Substitutions in an antibody Fv modelled against a putative pre-16S rRNA nuclease

A loop phenylalanine, contacted by both antibody chains in the starting model, was the most distinctive residue of the site on the target, a putative pre-16S rRNA nuclease from Aquificota. Structures and outcomes were computed rather than measured, with effects on binding estimated from the interfaces of modelled complexes.

Target sequence: MSRILGLDIGLKRIGVAVSDPFGVTATPLEFILNDEKVFEKINDLIKNYKISKIVIGLPLTLKGEEGEQARYTKEFVENLKNHIPQDIEIIFVDERFTSSLAEKTLLQTKKKNKKEKIDSLSAVFILQTYLDRLSFSNEATNYSY

Starting Fv: VH: QVQLVQSGAEVKKPGSSVKVSCKASGYTFTNYAMHWVRQAPGQGLEWIGYIDPKDGTTEYNQKFKDKATITADESTNTAYMELSSLRSEDTAVYYCARFLAPSYYWGQGTLVTVSS VL: DIQMTQSPSTLSASVGDRVTITCSASSSQITVHWYQQKPGKAPKLLIYTIFMLASGVPARFSGSGSGTEFTLTISSLQPDDFATYYCHQSFDIPPTFGQGTKVEVK

Predicted complex (target, then binder):
């Protein structure tokens, strides 16, 4: 049973989430340090959870343009591809949220959780957004389109 | 609109079996797993297992692997759960459910009463 | 199996109260969902993935938590909110539920 990994790429820390066995909901994992062992640690996650797909947040500007953060994320991913199995699919998720309520919920959740686990809440949001869109697309494709 | 409609209440004797049905409508049956959950009177919820209707793959809670058999018939969009060797502690409401965020859908529940 | 323990088991409250229900897990690295159930009805999803509001659920419901401790909050209790609430983990098989918290009229 394969799972989907969600990553929130930061300069010092990488938020980590993984899908449940059913591919419906996201679970936070401990963040990993963005240091010289980062790709080794990501490979460990791929192996331990039998990851087949990695979903990564892309922090675009409100105009949809690639700022410094988005460019860093893309550079990180290009290096990551050289260090993981080639059959792992990598997908970017646009971090510009489609719902004000979801965005406010995430911000309030971050305020309530001041400990290290806060770093992975954004990864949970990124992965859950992707999983929700997959579910909606499957329903729409089979009945409407 | 998504609907899960279950078969009616059953009264059974100890040692017998029962087969509960769950007919799905309003979505493509084979695209989503069907889960079974039970709730004994005055108690909480227990997950029994699921089936992927596309290929018949099942997974069971170890507690129920010798009790429950989950099947699906894609020609009728219906999932089934058979409970064998019924005992009084199997008395519960049994739910089928489609666990799909952001909206979960549940059947109305089927009361199975095992009187001894 | 991951055990989910809710607190309190029963809670007496009045309309307008802020209600908080907690769920403690026997293991970390889980995700938690919250359900509302009324007598004779199937459970209804309120919150999924710790903090995500389910379709059609009022904004007075919110979820939070991390590690082994998770919380459902109702910011201002309404008459429709008197019910039993369950937490649920789905990260590990078998998925497991808390024992329930009954919210009743004071």
């Amino acid at each position: 049973m394969s799972r989907i990994l969600g990553l929130d790429i930061g300069l010092k820390r990488i938020g980590v989430a993984v899908s449940d066995p059913f591919g419906v909901t996201a679970t936070p994992l401990e963040f990993i340090l963005n240091d010289e062992k980062v790709f080794e640690k990501i490979n460990d996650l791929i192996k331990n959870y039998k990851i087949s797909k990695i979903v990564i947040g892309l922090p675009l500007t409100l105009k949809g343009e690639e700022g410094e953060q988005a460019r860093y994320t893309k550079e990180f991913v290009e290096n990551l591809k050289n260090h993981i199995p080639q059959d792992i699919e990598i997908i970017f998720v646009d971090e510009r949220f489609t719902s004000s309520l979801a965005e406010k919920t995430l911000l309030q959740t971050k305020k309530k959780n001041k400990k290290e686990k806060i770093d992975s809440l954004s990864a949970v949001f990124i992965l859950q957004t992707y999983l929700d869109r997959l579910s909606f697309s499957n329903e729409a494709t089979n009945y409407s389109y | 609109q998504v609907q899960l409609v279950q078969s009616g209440a059953e009264v059974k004797k100890p040692g017998s079996s029962v087969k509960v049905s769950c007919k799905a409508s309003g979505y493509t049956f084979t695209n989503y797993a069907m889960h079974w959950v039970r709730q004994a009177p005055g108690q909480g919820l227990e997950w029994i297992g699921y089936i992927d209707p596309k290929d018949g793959t099942t997974e069971y809670n170890q507690k129920f692997k010798d009790k429950a058999t989950i099947t699906a018939d894609e020609s009728t969009n219906t999932a089934y759960m058979e409970l064998s060797s019924l005992r009084s502690e199997d008395t519960a409401v049994y739910y089928c459910a489609r666990f799909l965020a952001p909206s979960y859908y549940w059947g109305q529940g089927t009361l199975v009463t095992v009187s001894s | 199996d991951i055990q989910m323990t809710q607190s309190p088991s029963t809670l007496s409250a009045s309309v307008g109260d802020r209600v908080t229900i907690t769920c403690s897990a026997s293991s970390s690295q889980i995700t938690v969902h919250w359900y509302q159930q009324k007598p004779g009805k199937a459970p209804k999803l309120l919150i999924y993935t710790i903090f995500m509001l389910a379709s059609g659920v009022p904004a007075r419901f919110s979820g939070s938590g991390s590690g082994t401790e998770f919380t459902l909050t109702i910011s201002s209790l309404q008459p429709d909110d008197f019910a039993t609430y369950y937490c649920h983990q789905s990260f590990d098989i078998p998925p497991t539920f808390g024992q329930g918290t009954k919210v009743e009229v004071k």

Residues were numbered sequentially along each chain, not by an antibody scheme, and binder residues are labelled heavy or light. At the start, target F22 lay against heavy H35 and Y50 and light I93 and P95. The light chain also covered the neighboring loop and strand at target T25 to L29, and a helical surface that included target L121, F125 and Q128. The heavy chain reached toward the target's C-terminus. Each variant was built on and compared with the best design up to that point, termed the template.

(1) Heavy A101G removed the methyl group of a CDR-H3 alanine that grazed target V24, Q128, D132 and S135. Applied to the template, the substitution was predicted to be binding-neutral, and it was not kept. Glycine stayed in marginal contact with target V24, Q128 and D132. Heavy P102 settled against target D132, while heavy T28 left target N142. The methyl group probably buried too little surface to matter.

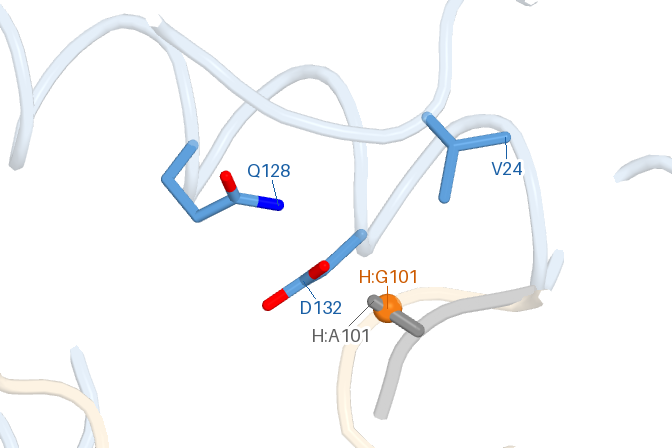
Heavy A101G is shown with target V24, Q128 and D132, with the old side chain in gray, the new one in orange and target residues in blue. Each close-up shows one of several predicted models, with close polar atoms joined by dashes; the discussion ignores those that don't recur across predictions.

(2) Heavy G26I placed a branched hydrophobic side chain in CDR-H1, where glycine had only brushed target Y143. Per the model, binding moved upward, and this variant became the template. The isoleucine made only faint contact with target N142, but heavy N31 gained a hydrogen bond to that residue. Direct packing did not explain the improvement. Replacing a flexible glycine may instead have changed how the loop sat.

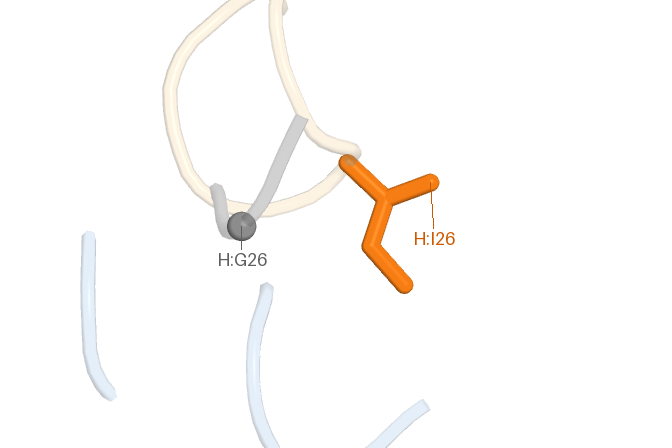
Heavy G26I is shown with the old binder laid onto the new pose and no target residue near enough to be drawn.

(3) Light T31S removed a methyl group from a CDR-L1 threonine that rested on the strand residues A26 and T27 of the target and hydrogen-bonded to the A26 backbone. The variant was predicted to engage the target less strongly than the template did, and it was discarded. Serine touched and hydrogen-bonded to target T27 in a shifted pose. New contacts formed, including heavy F99 with target V24, but light Q29 left target L29, light H33 left target T25, and heavy N31 lost its bond to target N142. The branched threonine side chain may have helped to seat the loop along the strand.

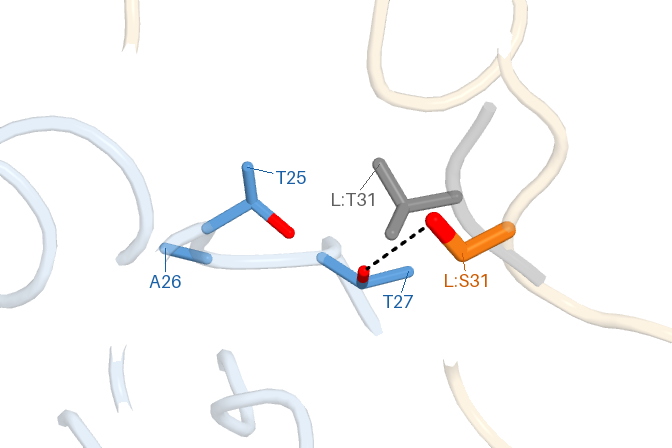
Light T31S is shown beside target T25, A26 and T27.

(4) Heavy N31D exchanged an amide for a carboxylate in CDR-H1, where the asparagine lay against target N138 and hydrogen-bonded to target N142. The variant was annotated as affinity-preserving in the prediction, and the template was unchanged. Aspartate held no stable contact with the target. The hydrogen bond that had appeared with heavy G26I therefore seemed dispensable, and it was unlikely to account for that earlier gain by itself.

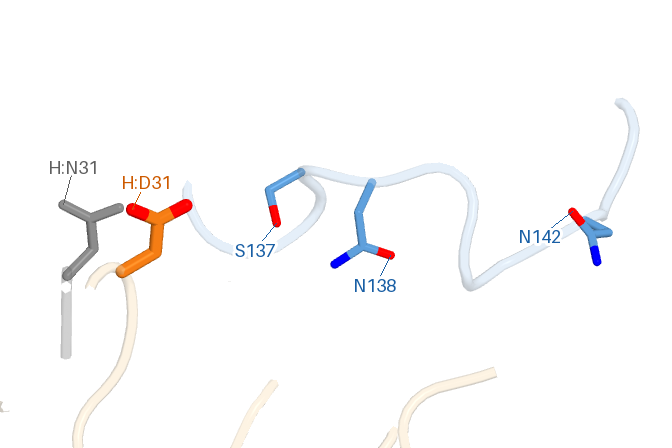
Heavy N31D is shown with target S137, N138 and N142.

(5) Light F51S put a small polar residue in place of a CDR-L2 phenylalanine that pressed against the helical residues T109, L121 and F125 of the target. In the template background, the substitution was predicted to disfavor binding strongly, and it was rejected. The complex could not be modelled reliably, so no new contacts were assigned. The ring probably served as a hydrophobic anchor, covering leucine and phenylalanine surfaces that serine was too short and polar to bury.

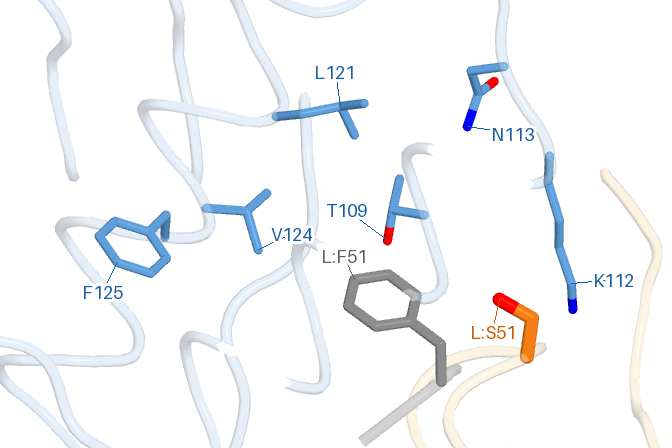
Light F51S is shown among target T109, K112, N113, L121, V124 and F125.

(6) Heavy Y27M introduced a flexible, nonaromatic side chain at a CDR-H1 position that had leaned on target Y143. Modelled binding moved neither up nor down relative to the template, and tyrosine was retained. Methionine found no lasting partner on the target, which suggested that the aromatic contact with the C-terminal loop contributed little.

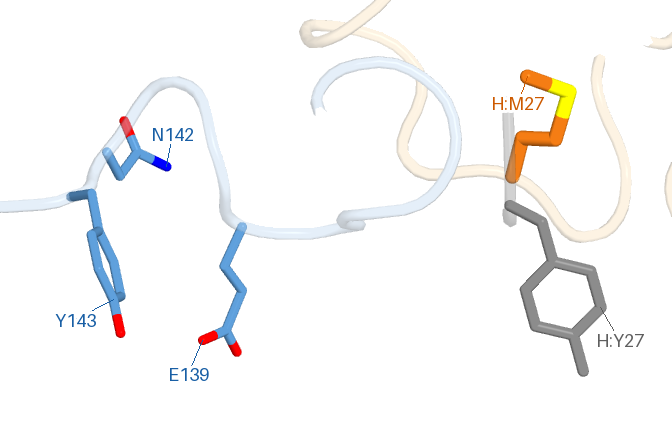
Heavy Y27M is shown near target E139, N142 and Y143.

(7) Light S90D introduced a negative charge in CDR-L3, where the serine hydrogen-bonded to target T25. The variant was computed to engage the target far less strongly than the template did, and it was dropped. No dependable binding arrangement emerged from which to read contacts. A plausible cause was that a larger, charged group fitted poorly against this target loop, since a carboxylate is costly to remove from water without a compensating partner.

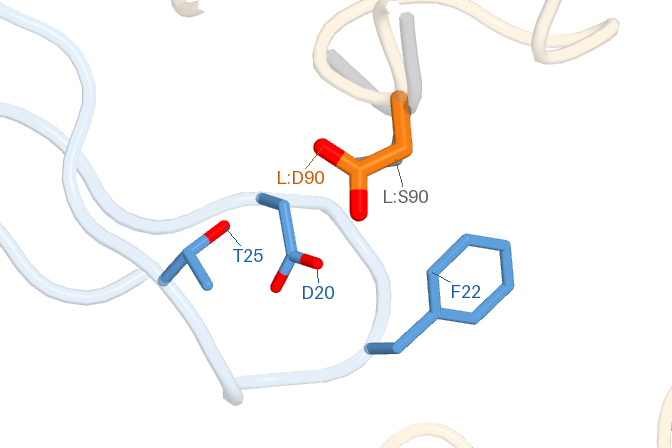
Light S90D is shown with target D20, F22 and T25.

(8) Heavy Y27S replaced the CDR-H1 tyrosine that contacted target Y143 with a much smaller residue. The prediction classed the variant as affinity-preserving, and it was not carried forward. Serine merely skimmed target N142. Because methionine and serine were both tolerated, neither aromaticity nor bulk appeared necessary here.

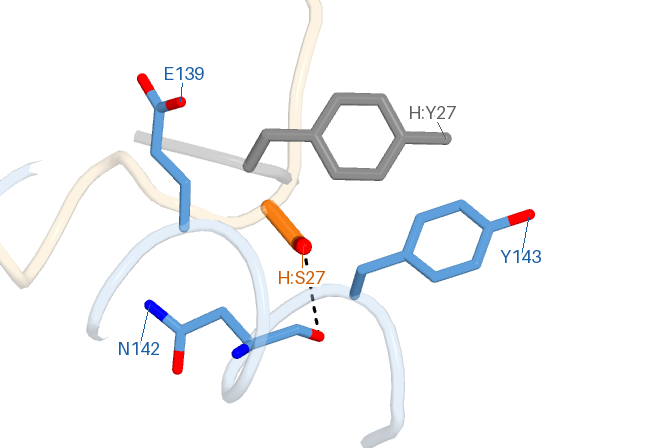
Heavy Y27S is shown alongside target E139, N142 and Y143.

(9) Light Y48H placed a shorter aromatic residue at a framework position where tyrosine lay against target Q128 and hydrogen-bonded to target D132. Applied to the template, the substitution disfavored binding in the model and was not adopted. Histidine made only glancing contact with target T25. Light T49 lost both its contact with target A26 and its hydrogen bond to target Q128, and the bond from light S90 to target T25 also disappeared. Tyrosine's length probably let it reach the helix while supporting the neighboring polar contacts.

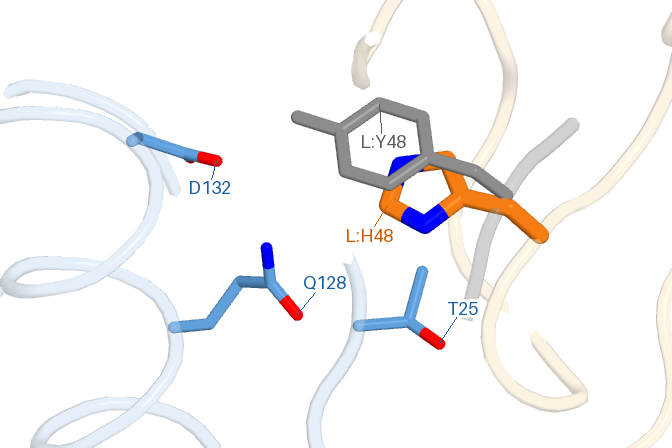
Light Y48H is shown with target T25, Q128 and D132.

(10) Light P95W installed a large indole in CDR-L3, in place of a proline that sat against target F22. Per the model, binding moved upward, and the variant became the template, now carrying heavy G26I + light P95W. Tryptophan itself made no persistent target contact, but the pose shifted. Target F22 exchanged heavy H35 and W47 for heavy A33 and D52. A backbone hydrogen bond formed between heavy A101 and target S135, while the bond from heavy N31 to target N142 was lost. The benefit was presumably indirect, with the added bulk repositioning the target against the heavy chain.

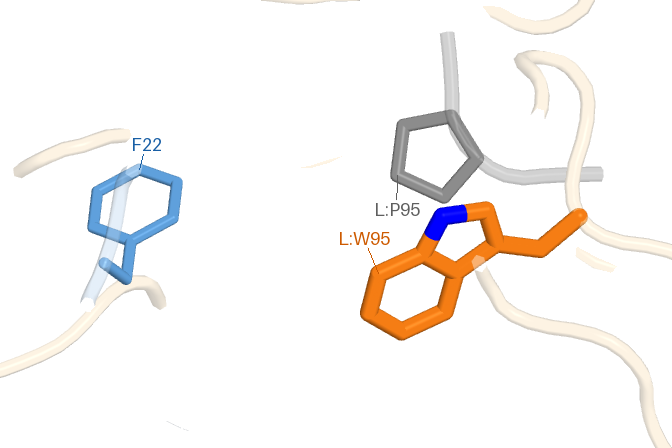
Light P95W is shown with target F22.

(11) Heavy P102N replaced a CDR-H3 proline, in slight contact with target D132, with a more flexible polar residue. The variant was predicted to engage the target less strongly than the template did, and it was set aside. Asparagine likewise only grazed target D132. Heavy A101 gained contact with that residue, light Q29 hydrogen-bonded to target Y49, and target F22 traded heavy D52 for heavy H35. These contacts did not clearly explain the decline, although proline may have held the loop in a useful shape.

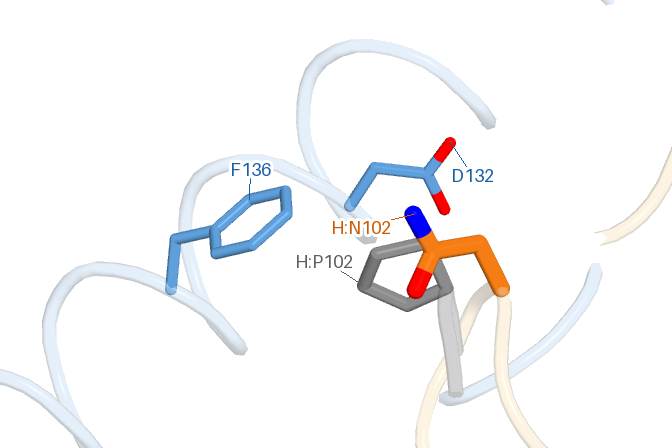
Heavy P102N is shown near target D132 and F136.

(12) Light T31S was made again, now on the template containing light P95W, where the threonine contacted target T27 and hydrogen-bonded to the backbone of target A26. The variant was annotated as strongly affinity-lowering in the prediction, and threonine was kept. Serine preserved both interactions, while heavy T28 gained contact with target N142 and light S90 gained a hydrogen bond to target T25. The contacts thus gave no explanation for the large loss. The decline on both templates suggested that threonine's methyl group, or the restraint that its branching imposes, mattered beyond hydrogen bonding.

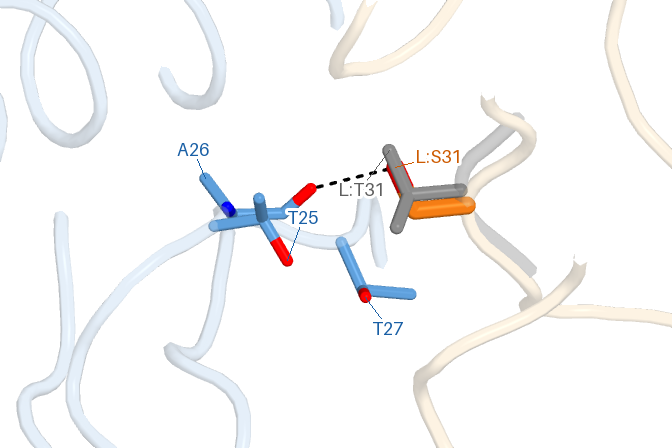
Light T31S is shown in this background with target T25, A26 and T27.

(13) Light S90L placed a larger hydrophobic residue at the CDR-L3 serine, which in this template only brushed target T25. Computed binding moved downward, and the substitution was not retained. Leucine made fuller contact with target T25, and the pose shifted. Heavy H35 met target F22, heavy Y104 met target V24, and light T49 hydrogen-bonded to target T25. However, heavy D52 left target F22 and light M52 left target A102. Together with the aspartate result, this suggested that the position had room only for a small side chain.

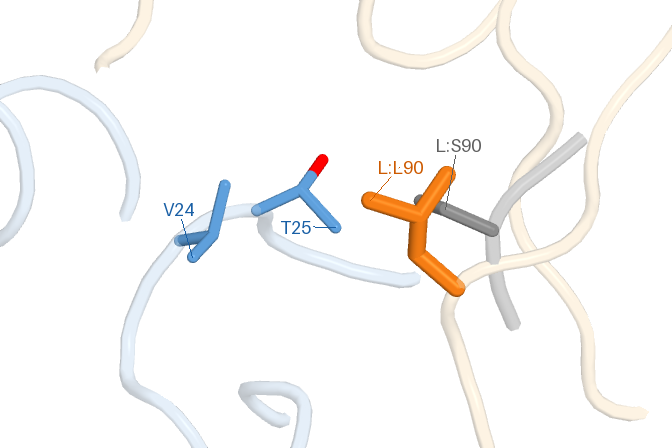
Light S90L is shown beside target V24 and T25.

(14) Light Q29K added a positive charge in CDR-L1, where glutamine rested on target L29. In the model, the variant engaged the target less strongly than the template did, and it was rejected. Lysine kept the contact with target L29 and added a hydrogen bond to target Y49, and heavy T28 reached target E139. Elsewhere, the backbone bond between heavy A101 and target S135 was lost, and light M52 and L53 parted from target A102 and L101, respectively. The local gain was probably outweighed by poorer seating on the helices.

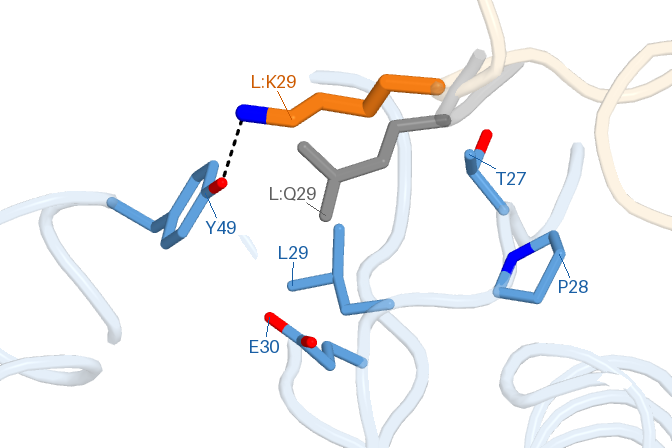
Light Q29K is shown with target T27, P28, L29, E30 and Y49.

The best design overall was heavy G26I + light P95W. It was predicted to bind far better than the starting Fv, although its interface was modelled with only moderate confidence.

Final Fv: VH: QVQLVQSGAEVKKPGSSVKVSCKASIYTFTNYAMHWVRQAPGQGLEWIGYIDPKDGTTEYNQKFKDKATITADESTNTAYMELSSLRSEDTAVYYCARFLAPSYYWGQGTLVTVSS VL: DIQMTQSPSTLSASVGDRVTITCSASSSQITVHWYQQKPGKAPKLLIYTIFMLASGVPARFSGSGSGTEFTLTISSLQPDDFATYYCHQSFDIPWTFGQGTKVEVK

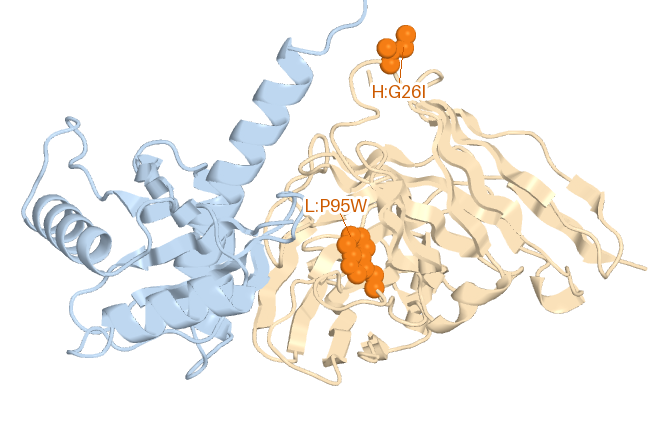
The whole final complex is shown with the target in pale blue, the binder in pale orange and the side chains of heavy G26I + light P95W as orange spheres.

The predictions favored an interface carried largely by the light chain. They preferred a large hydrophobic ring at light 51 against the helical patch around target L121 and F125, tyrosine at light 48 to reach target Q128 and D132, and threonine at light 31 along the strand at target A26 and T27. A small, uncharged residue suited light 90 beside target T25. Light T49, I50, M52, L53 and F91 extended the modelled contact surface but were not varied.

The favored substitutions, isoleucine at heavy 26 and tryptophan at light 95, seemed to act through loop shape or pose, and the final model placed target F22 against heavy A33, Y50 and D52. Heavy 27, 31 and 101 tolerated the replacements tried. The predictions argued most strongly against serine at light 51 or 31 and aspartate at light 90. They also disfavored histidine at light 48, leucine at light 90, lysine at light 29 and asparagine in place of heavy P102, even where the variant gained new contacts.